Side-chain swaps in a minibinder against a PAC domain-containing protein

The surface that the binder covered was mostly beta sheet, together with the N-terminal segment and parts of the nearby helices. It belonged to a PAC domain-containing protein from Poseidonibacter parvus, of which the sequence below may be a single domain. All structures and outcomes described here were computed, and none was tested by experiment.

Target sequence: MAWYENRIHVDDLEKRTRLYEKLLLGKIDEYNLEIRVLNSSDEYKWVKSFSKAVKESEGQSVKKIIHTLVDISNEKEKTFEVEALKNKLKELDTKK

Starting minibinder, 94 residues: HEESEEEFLERFLERFDRPLDKFRDLLVKNGVDVEEIKKVLKAQARKVREEGERPFLDLVIENPDDGREVLFEFDPDGITVYIVDPRDEERLRQ

Computed backbone of the complex, before any changes:
Amino acid sequence: MAWYENRIHVDDLEKRTRLYEKLLLGKIDEYNLEIRVLNSSDEYKWVKSFSKAVKESEGQSVKKIIHTLVDISNEKEKTFEVEALKNKLKELDTKK
Amino acid sequence: HEESEEEFLERFLERFDRPLDKFRDLLVKNGVDVEEIKKVLKAQARKVREEGERPFLDLVIENPDDGREVLFEFDPDGITVYIVDPRDEERLRQ
């Protein structure tokens, strides 16, 4: 695995590898996963990978894998904002 | 107006049809069947819409047998196509 796998954040590799191996073995035909991928500016961005196998008609081997990568940074920013609000409420709850 | 499913699918697929057709000969040379890719992208477009609006999208087509990758990188001004061979890395720009 060359270019794409090398751009995936190390902490996200294990969960991707589990699904990727199932895809190659034909146990699943597709998966989606939220991972961090290094962009051309060497910055990690949160993406949702929609990954699907294309199989040989004569064999069981996977011919191609198509990954559609959608930037989900806005969704992750909203999650961080909610968490910050929860922490602020905890602070207010501890005040006199 | 909220974008209908049909309007979203048209806009989504339009981003890929021209690059796939323009690079058809190169893709065939690298073992990619363009019509099969278009069918898969249509199915993926429905899933992408279910996740909400997206400002841009990348496409990676991977051959697991030899490790070759074709990457489409979409930005506001254009499309960059990368052909990645594990032995050599080359960057192609449209």

In the starting model, the binder's first strand paired with the target strand running through I65, H67 and L69. Its second helix lay across target F50, K52 and I66, while its second and third strands met target W3. Each candidate was made from the best design so far, the current lead, and compared with it. Swaps were always in the binder, and target residues are identified as such.

Candidate 1. The swaps were G67A, in the second strand, and E89D, in the third helix. G67 had only grazed target A2, and E89 had made no lasting contact. After these swaps, the binder was predicted to bind more loosely. Neither new residue engaged the target, and the small shifts elsewhere did not explain the loss.

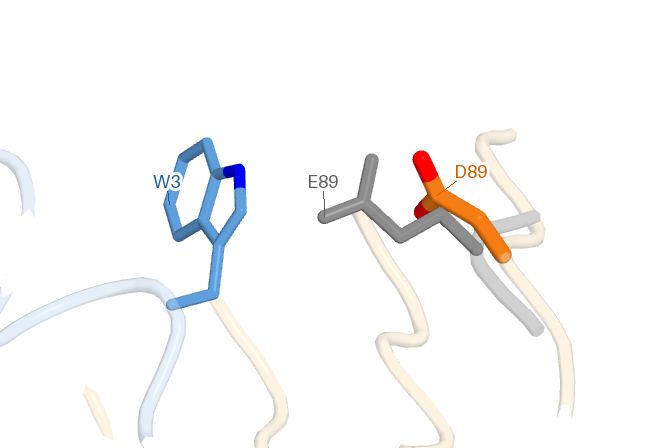
Close-up of E89D with target W3, showing the old side chain in gray, the new one in orange and the target in blue. These views use one predicted model apiece and draw its polar contacts as dashes; the text counts only contacts that most of the models share.

Candidate 2. E36V replaced a second-helix glutamate that had rested against target V54 and formed a salt bridge with target K63. All told, the variant was predicted to bind no differently, and it was set aside. The valine only brushed target V54, and binder I37 lost contact with target I66. The salt bridge was probably worth little, as is common where water competes for both charges.

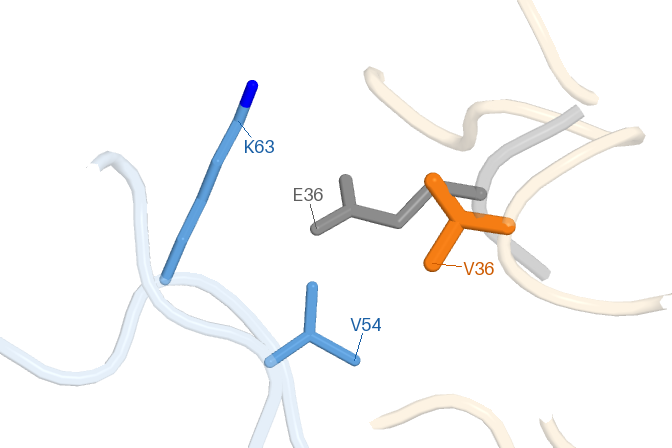
The E36V swap with target V54 and K63.

Candidate 3. E62D shortened a first-strand glutamate that had lain against target M1 and Y20, hydrogen-bonded to target Y20 and H67, and paired its backbone with target I65. The prediction was that this may render the binder less potent than the current lead. Aspartate kept the charge and the hydrogen bonds but lost the packing. This suggested that polar bonds alone were not enough here, and that close side-chain contact mattered.

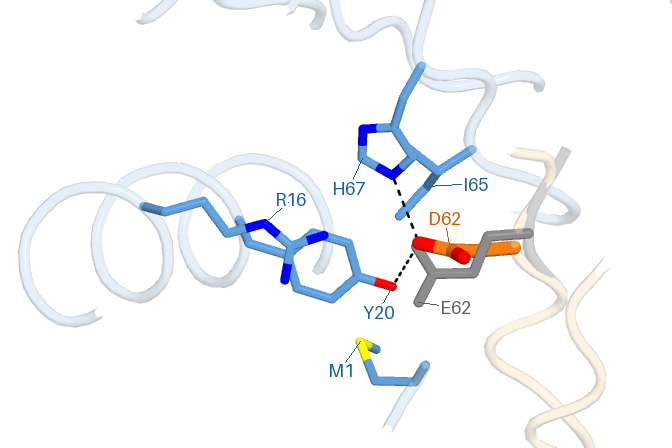
The E62D swap among target M1, R16, Y20, I65 and H67.

Candidate 4. L71K put a lysine in the second strand, where leucine had leaned on target W3. After L71K, the binder was expected to bind as before, so the current lead stayed. The lysine also lay against target W3, presumably because its long hydrocarbon stem could stand in for leucine.

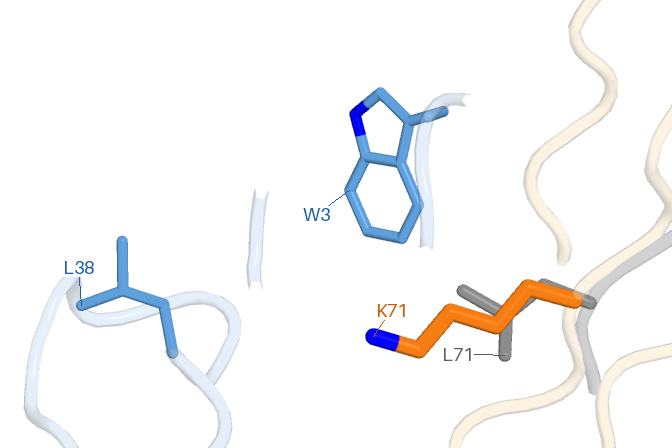
The L71K swap with target W3 and L38.

Candidate 5. F12Y, in the first helix, came with L59F, in the first strand. F12 had skimmed target T68, and L59 had lightly touched target I66, H67 and T68. All told, the variant bound more weakly in the model. F59 settled against target T68, but Y12 made no stable contact, and binder K47 lost its salt bridge to target E30. The added bulk may have displaced the second helix, though neither swap could be singled out.

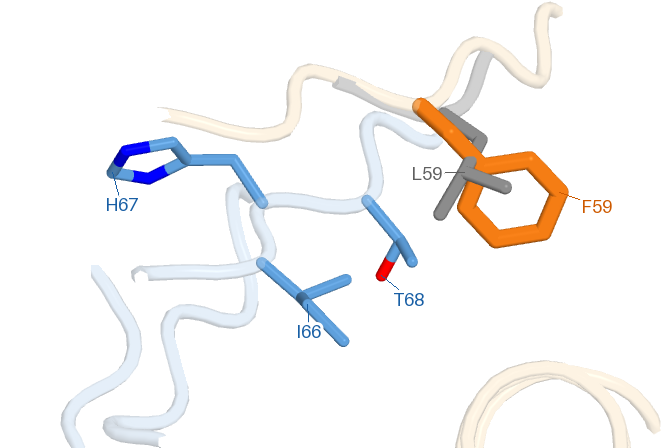
The L59F swap with target I66, H67 and T68.

Candidate 6. I37F and V84I enlarged a second-helix residue that had touched target I66 and a third-strand residue that had touched target W3. The pair was predicted to leave the binder equally potent, and it was not kept. I84 stayed on target W3, whereas F37 left target I66 and only grazed target T68. Nearby helix contacts slipped while binder I61 reached target K64, so the extra size apparently brought no net benefit.

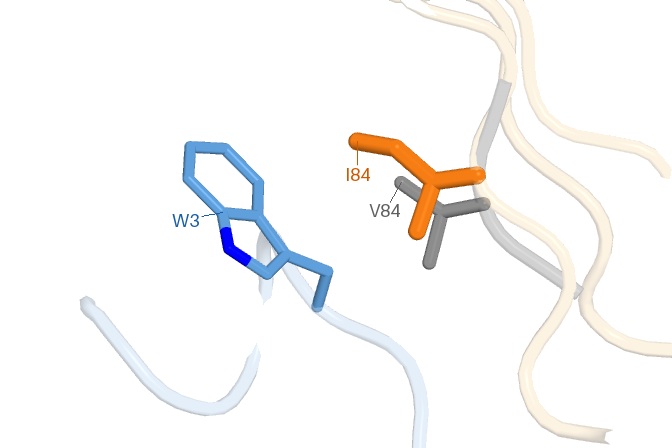
The V84I swap with target W3.

Candidate 7. D58E and V60I each added a carbon to a first-strand side chain. D58 had touched target L69 and V60 target Y4 and H67, and both had joined in the backbone pairing. After these swaps, the binder was predicted to bind tighter, and it became the current lead. Those contacts survived, and E58 now formed a salt bridge with target R7. Binder V84 also gained target M1, and binder P86 gained target W3. Glutamate's longer reach was a plausible cause, but this candidate could not separate it from the larger isoleucine.

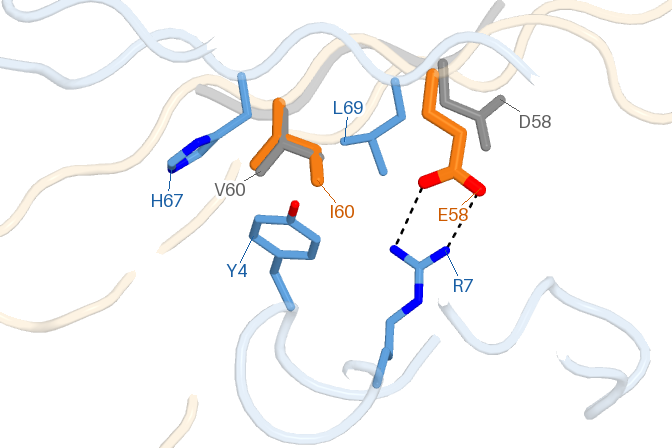
The V60I and D58E swaps with target Y4, R7, H67 and L69.

Candidate 8. E62R reversed the charge of the first-strand glutamate, which in the current lead hydrogen-bonded to target Y20 and H67 and lay against target Y20 and I65. All told, the variant was predicted to bind far more weakly. The binder could not be placed reliably on the target, so there were no new contacts to interpret. Arginine may have been too long for the site, or repelled by nearby target R16.

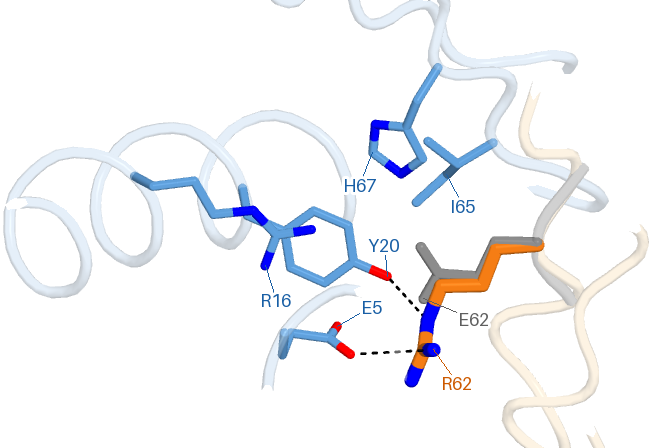
The E62R swap with target E5, R16, Y20, I65 and H67.

Candidate 9. E58H replaced the first-strand glutamate that bridged to target R7 and rested on target L69. Relative to the current lead, the swap was expected to render the binder less potent. Histidine kept the packing and backbone bond with target L69 but lost the salt bridge, and some outlying contacts shifted. Because this swap came alone, it supported the inference that an acid within reach of target R7 was useful.

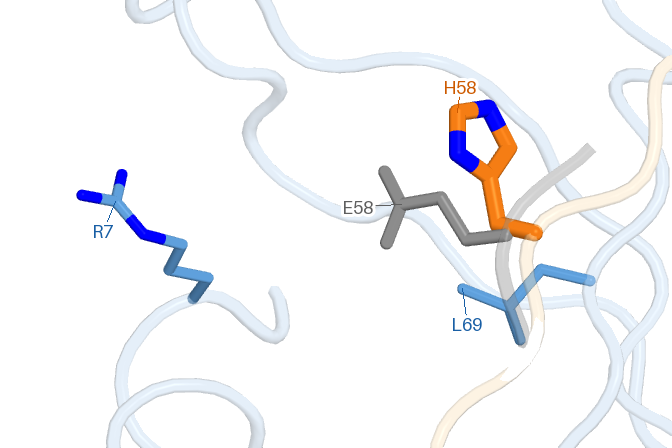
The E58H swap with target R7 and L69.

Candidate 10. P64V and P86G removed two prolines. P64, in the loop after the first strand, had nestled among target L24, V62, K63, K64 and I65, while P86, in the third helix, had touched target W3. After both swaps, predicted binding was much as before, and the current lead stayed. V64 kept the same neighbours and added a backbone hydrogen bond to target K63, while G86 almost lost target W3. Gains and losses may have cancelled, or both may have been small.

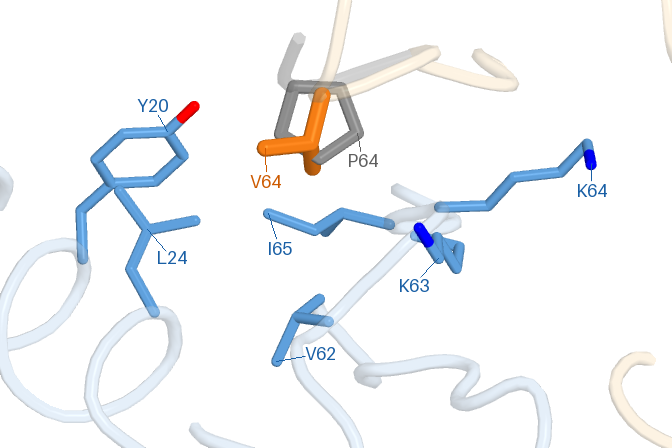
The P64V swap among target Y20, L24, V62, K63, K64 and I65.

Candidate 11. N30H changed a first-helix residue that had brushed target K64, and E58L changed the first-strand partner of target R7. All told, the variant was computed to bind more weakly. H30 found no lasting contact, and L58 lay against target W3 and L69 without a salt bridge. Hydrophobic contact seemed a poor substitute for the charge pair, although N30H may have shared in the loss.

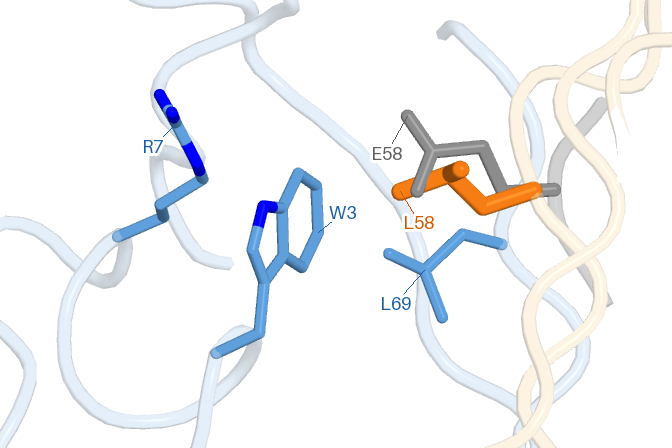
The E58L swap with target W3, R7 and L69.

Candidate 12. P55N replaced a proline in the loop before the first strand, where it had made only glancing contact with target D71. The swap was predicted to render the binder more potent, and it was carried forward. The asparagine itself merely grazed target V70 and D71, but binder V40 and A43 closed onto target F50, and binder N30 gained a backbone hydrogen bond to target K64. Proline restricts the backbone, so removing it may have let the binder settle into a better position.

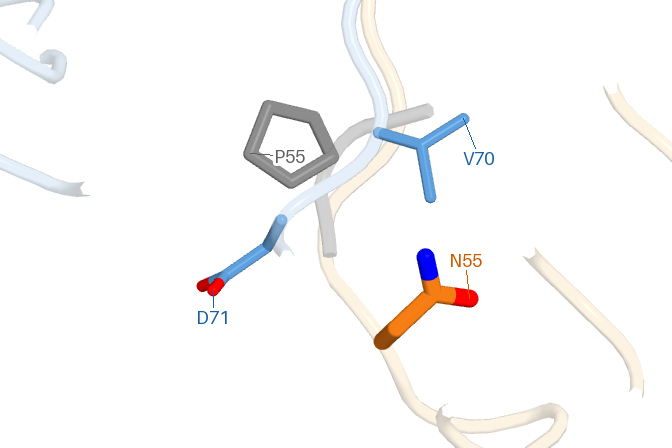
The P55N swap with target V70 and D71, the old binder laid onto the new pose.

Candidate 13. E53L altered a loop residue with no stable target contact, and L59V a first-strand residue that had skimmed target I66, H67 and T68. After these swaps, the binder was expected to bind as before, and neither was kept. L53 tucked against target F50, V70, I72 and E75, and V59 met target T68. However, binder V40 and A43 came away from target F50, so one set of contacts was probably traded for another.

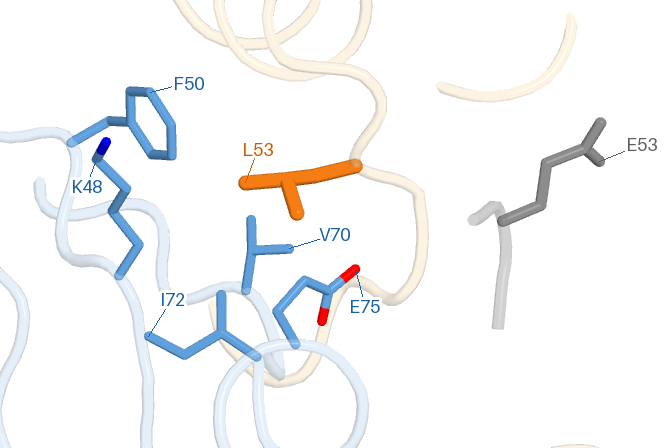
The E53L swap with target K48, F50, V70, I72 and E75, the old binder laid onto the new pose.

Candidate 14. Q44F, in the second helix, came with N63D, in the first strand. Q44 had hydrogen-bonded to target K48 and T68 and touched target F50 and V70, while N63 had rested on target K64. All told, the variant bound more weakly in the model. F44 kept only target F50, and neighbouring binder K47 lost packing, although D63 formed a salt bridge with target K64. Losing glutamine's hydrogen bonds was a reasonable explanation, but neither swap was tested alone.

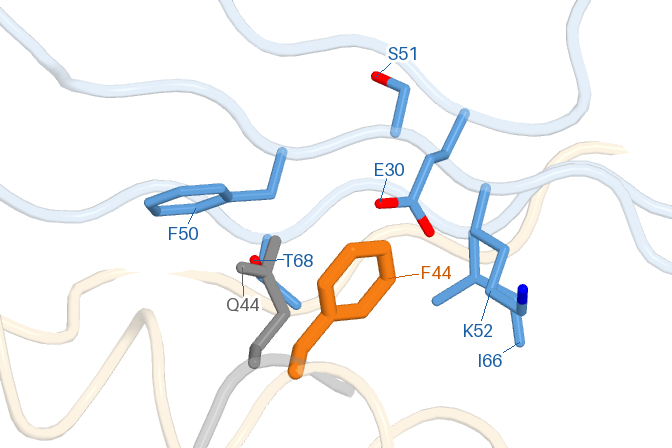
The Q44F swap with target E30, F50, S51, K52, I66 and T68, the old binder laid onto the new pose.

Candidate 15. Y82V removed a third-strand aromatic ring that had lain against target M1. The swap was predicted to leave the binder as potent as the current lead, which stayed in place. Valine made no lasting contact, binder V84 also lost target M1, and binder E73 lost its hydrogen bond to target S40. These outlying contacts apparently contributed little.

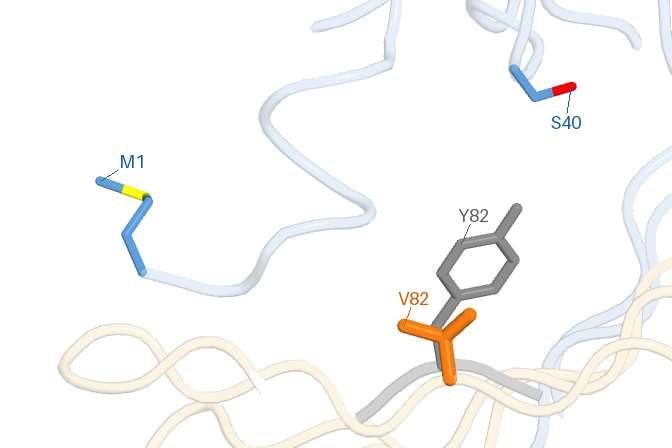
The Y82V swap with target M1 and S40.

Candidate 16. I83Y changed the next residue along the third strand, which had no regular contact with the target. After I83Y, the binder was predicted to bind more loosely. The tyrosine did not engage the target either, so the contacts offered no explanation. One possibility was that the larger ring disturbed the binder's own core.

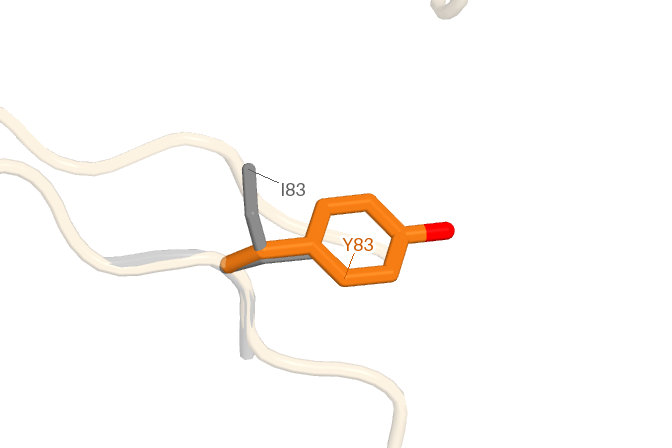
The I83Y swap, with no target residue close enough to be drawn.

Candidate 17. E58A trimmed the first-strand partner of target R7, and Y82E replaced the third-strand ring on target M1. All told, the variant was computed to bind more weakly. A58 held on to target L69 but formed no salt bridge, and E82 made no stable contact. Since Y82V had been tolerated and other replacements of E58 had fared poorly, the missing bridge was the likelier cause, though the new charge at position 82 could have contributed.

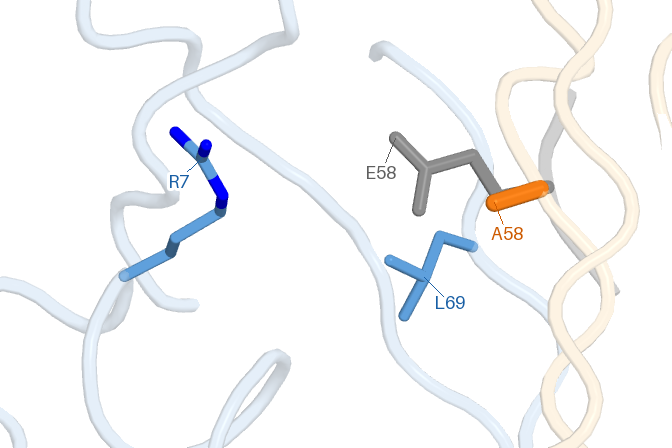
The E58A swap with target R7 and L69.

Candidate 18. F8K and F56V removed two phenylalanines. F8, in the first helix, had no lasting target contact, and F56, in the loop before the first strand, had brushed target L69 and V70. Together the swaps were predicted to render the binder more potent, and both entered the current lead. K8 stayed clear of the target, and V56 only skimmed target T68, L69 and V70. The second helix exchanged some contact with target F50 for contact with target K63 and I66. The binder may have reseated itself, but a similar exchange in candidate 13 had brought no gain, so the cause remained unclear.

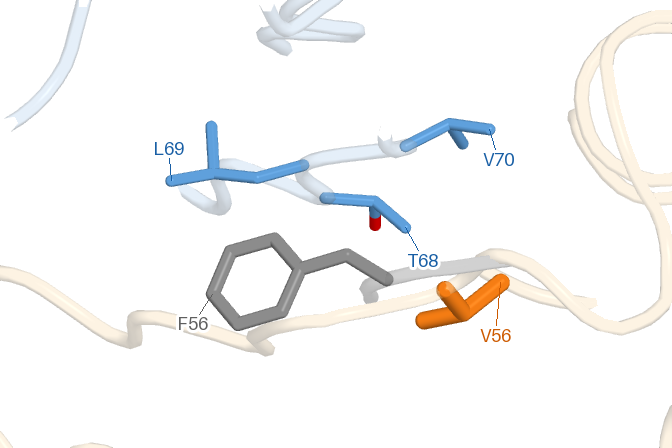
The F56V swap with target T68, L69 and V70, the old binder laid onto the new pose.

Candidate 19. E62I put a hydrophobic side chain in the first strand, where glutamate had hydrogen-bonded to target Y20 and H67 and touched target Y20 and I65. After E62I, the binder was expected to bind as before, and the swap was not adopted. Isoleucine lost the side-chain hydrogen bonds, but kept the backbone bond to target I65 and lay against target H67. Read alongside E62D and E62R, this suggested that the site needed a side chain that packed well, and that a negative charge was optional.

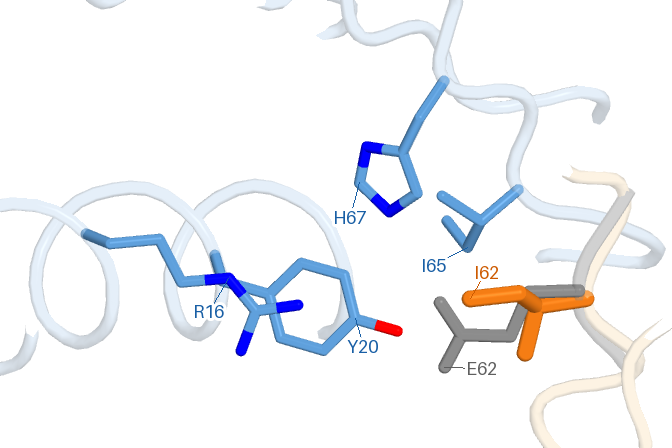
The E62I swap with target R16, Y20, I65 and H67.

The best design overall was candidate 18, which carried F8K, P55N, F56V, D58E and V60I. Its interface was modelled with confidence, and it was predicted to bind far better than the starting design.

Final sequence: HEESEEEKLERFLERFDRPLDKFRDLLVKNGVDVEEIKKVLKAQARKVREEGERNVLELIIENPDDGREVLFEFDPDGITVYIVDPRDEERLRQ

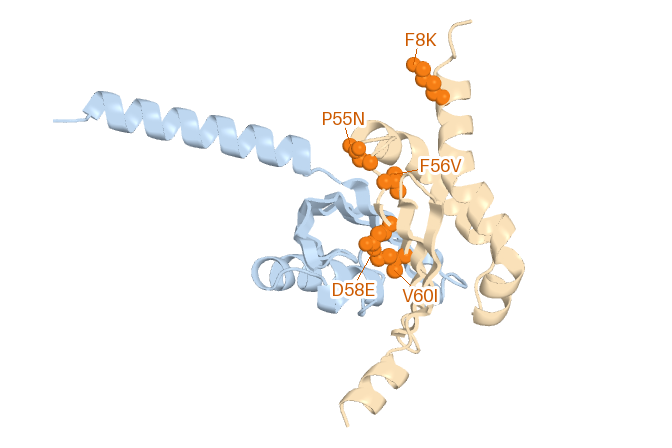
The whole final complex, with the target in pale blue, the binder in pale orange and the side chains that differ from the start as orange spheres.

The predictions favored a binder whose first strand, from L57 to E62, paired with the target backbone at I65, H67 and L69. The clearest side-chain preference was for glutamate at position 58, within reach of target R7. Position 60 carried a branched hydrophobic residue against target Y4 and H67, and position 62 accepted glutamate or isoleucine. Position 64 suited a compact nonpolar residue beside target L24 and I65.

Around that strand, the favored designs covered target F50 and I66 with the second helix, using aliphatic residues at positions 37, 40 and 48, and covered target W3 with positions 69, 84 and 86. They also had asparagine in place of proline at position 55, whose backbone bonded to target D71 in the final model. Lysine at 8 and valine at 56 were supported only as a pair, while positions 36, 71 and 82 each tolerated a substantial change.

The predictions argued against giving up the acid at position 58, placing aspartate or especially arginine at 62, and putting tyrosine at 83. Phenylalanine at 44 or 59 also looked best avoided, though less certainly, because each had been tried only alongside another swap.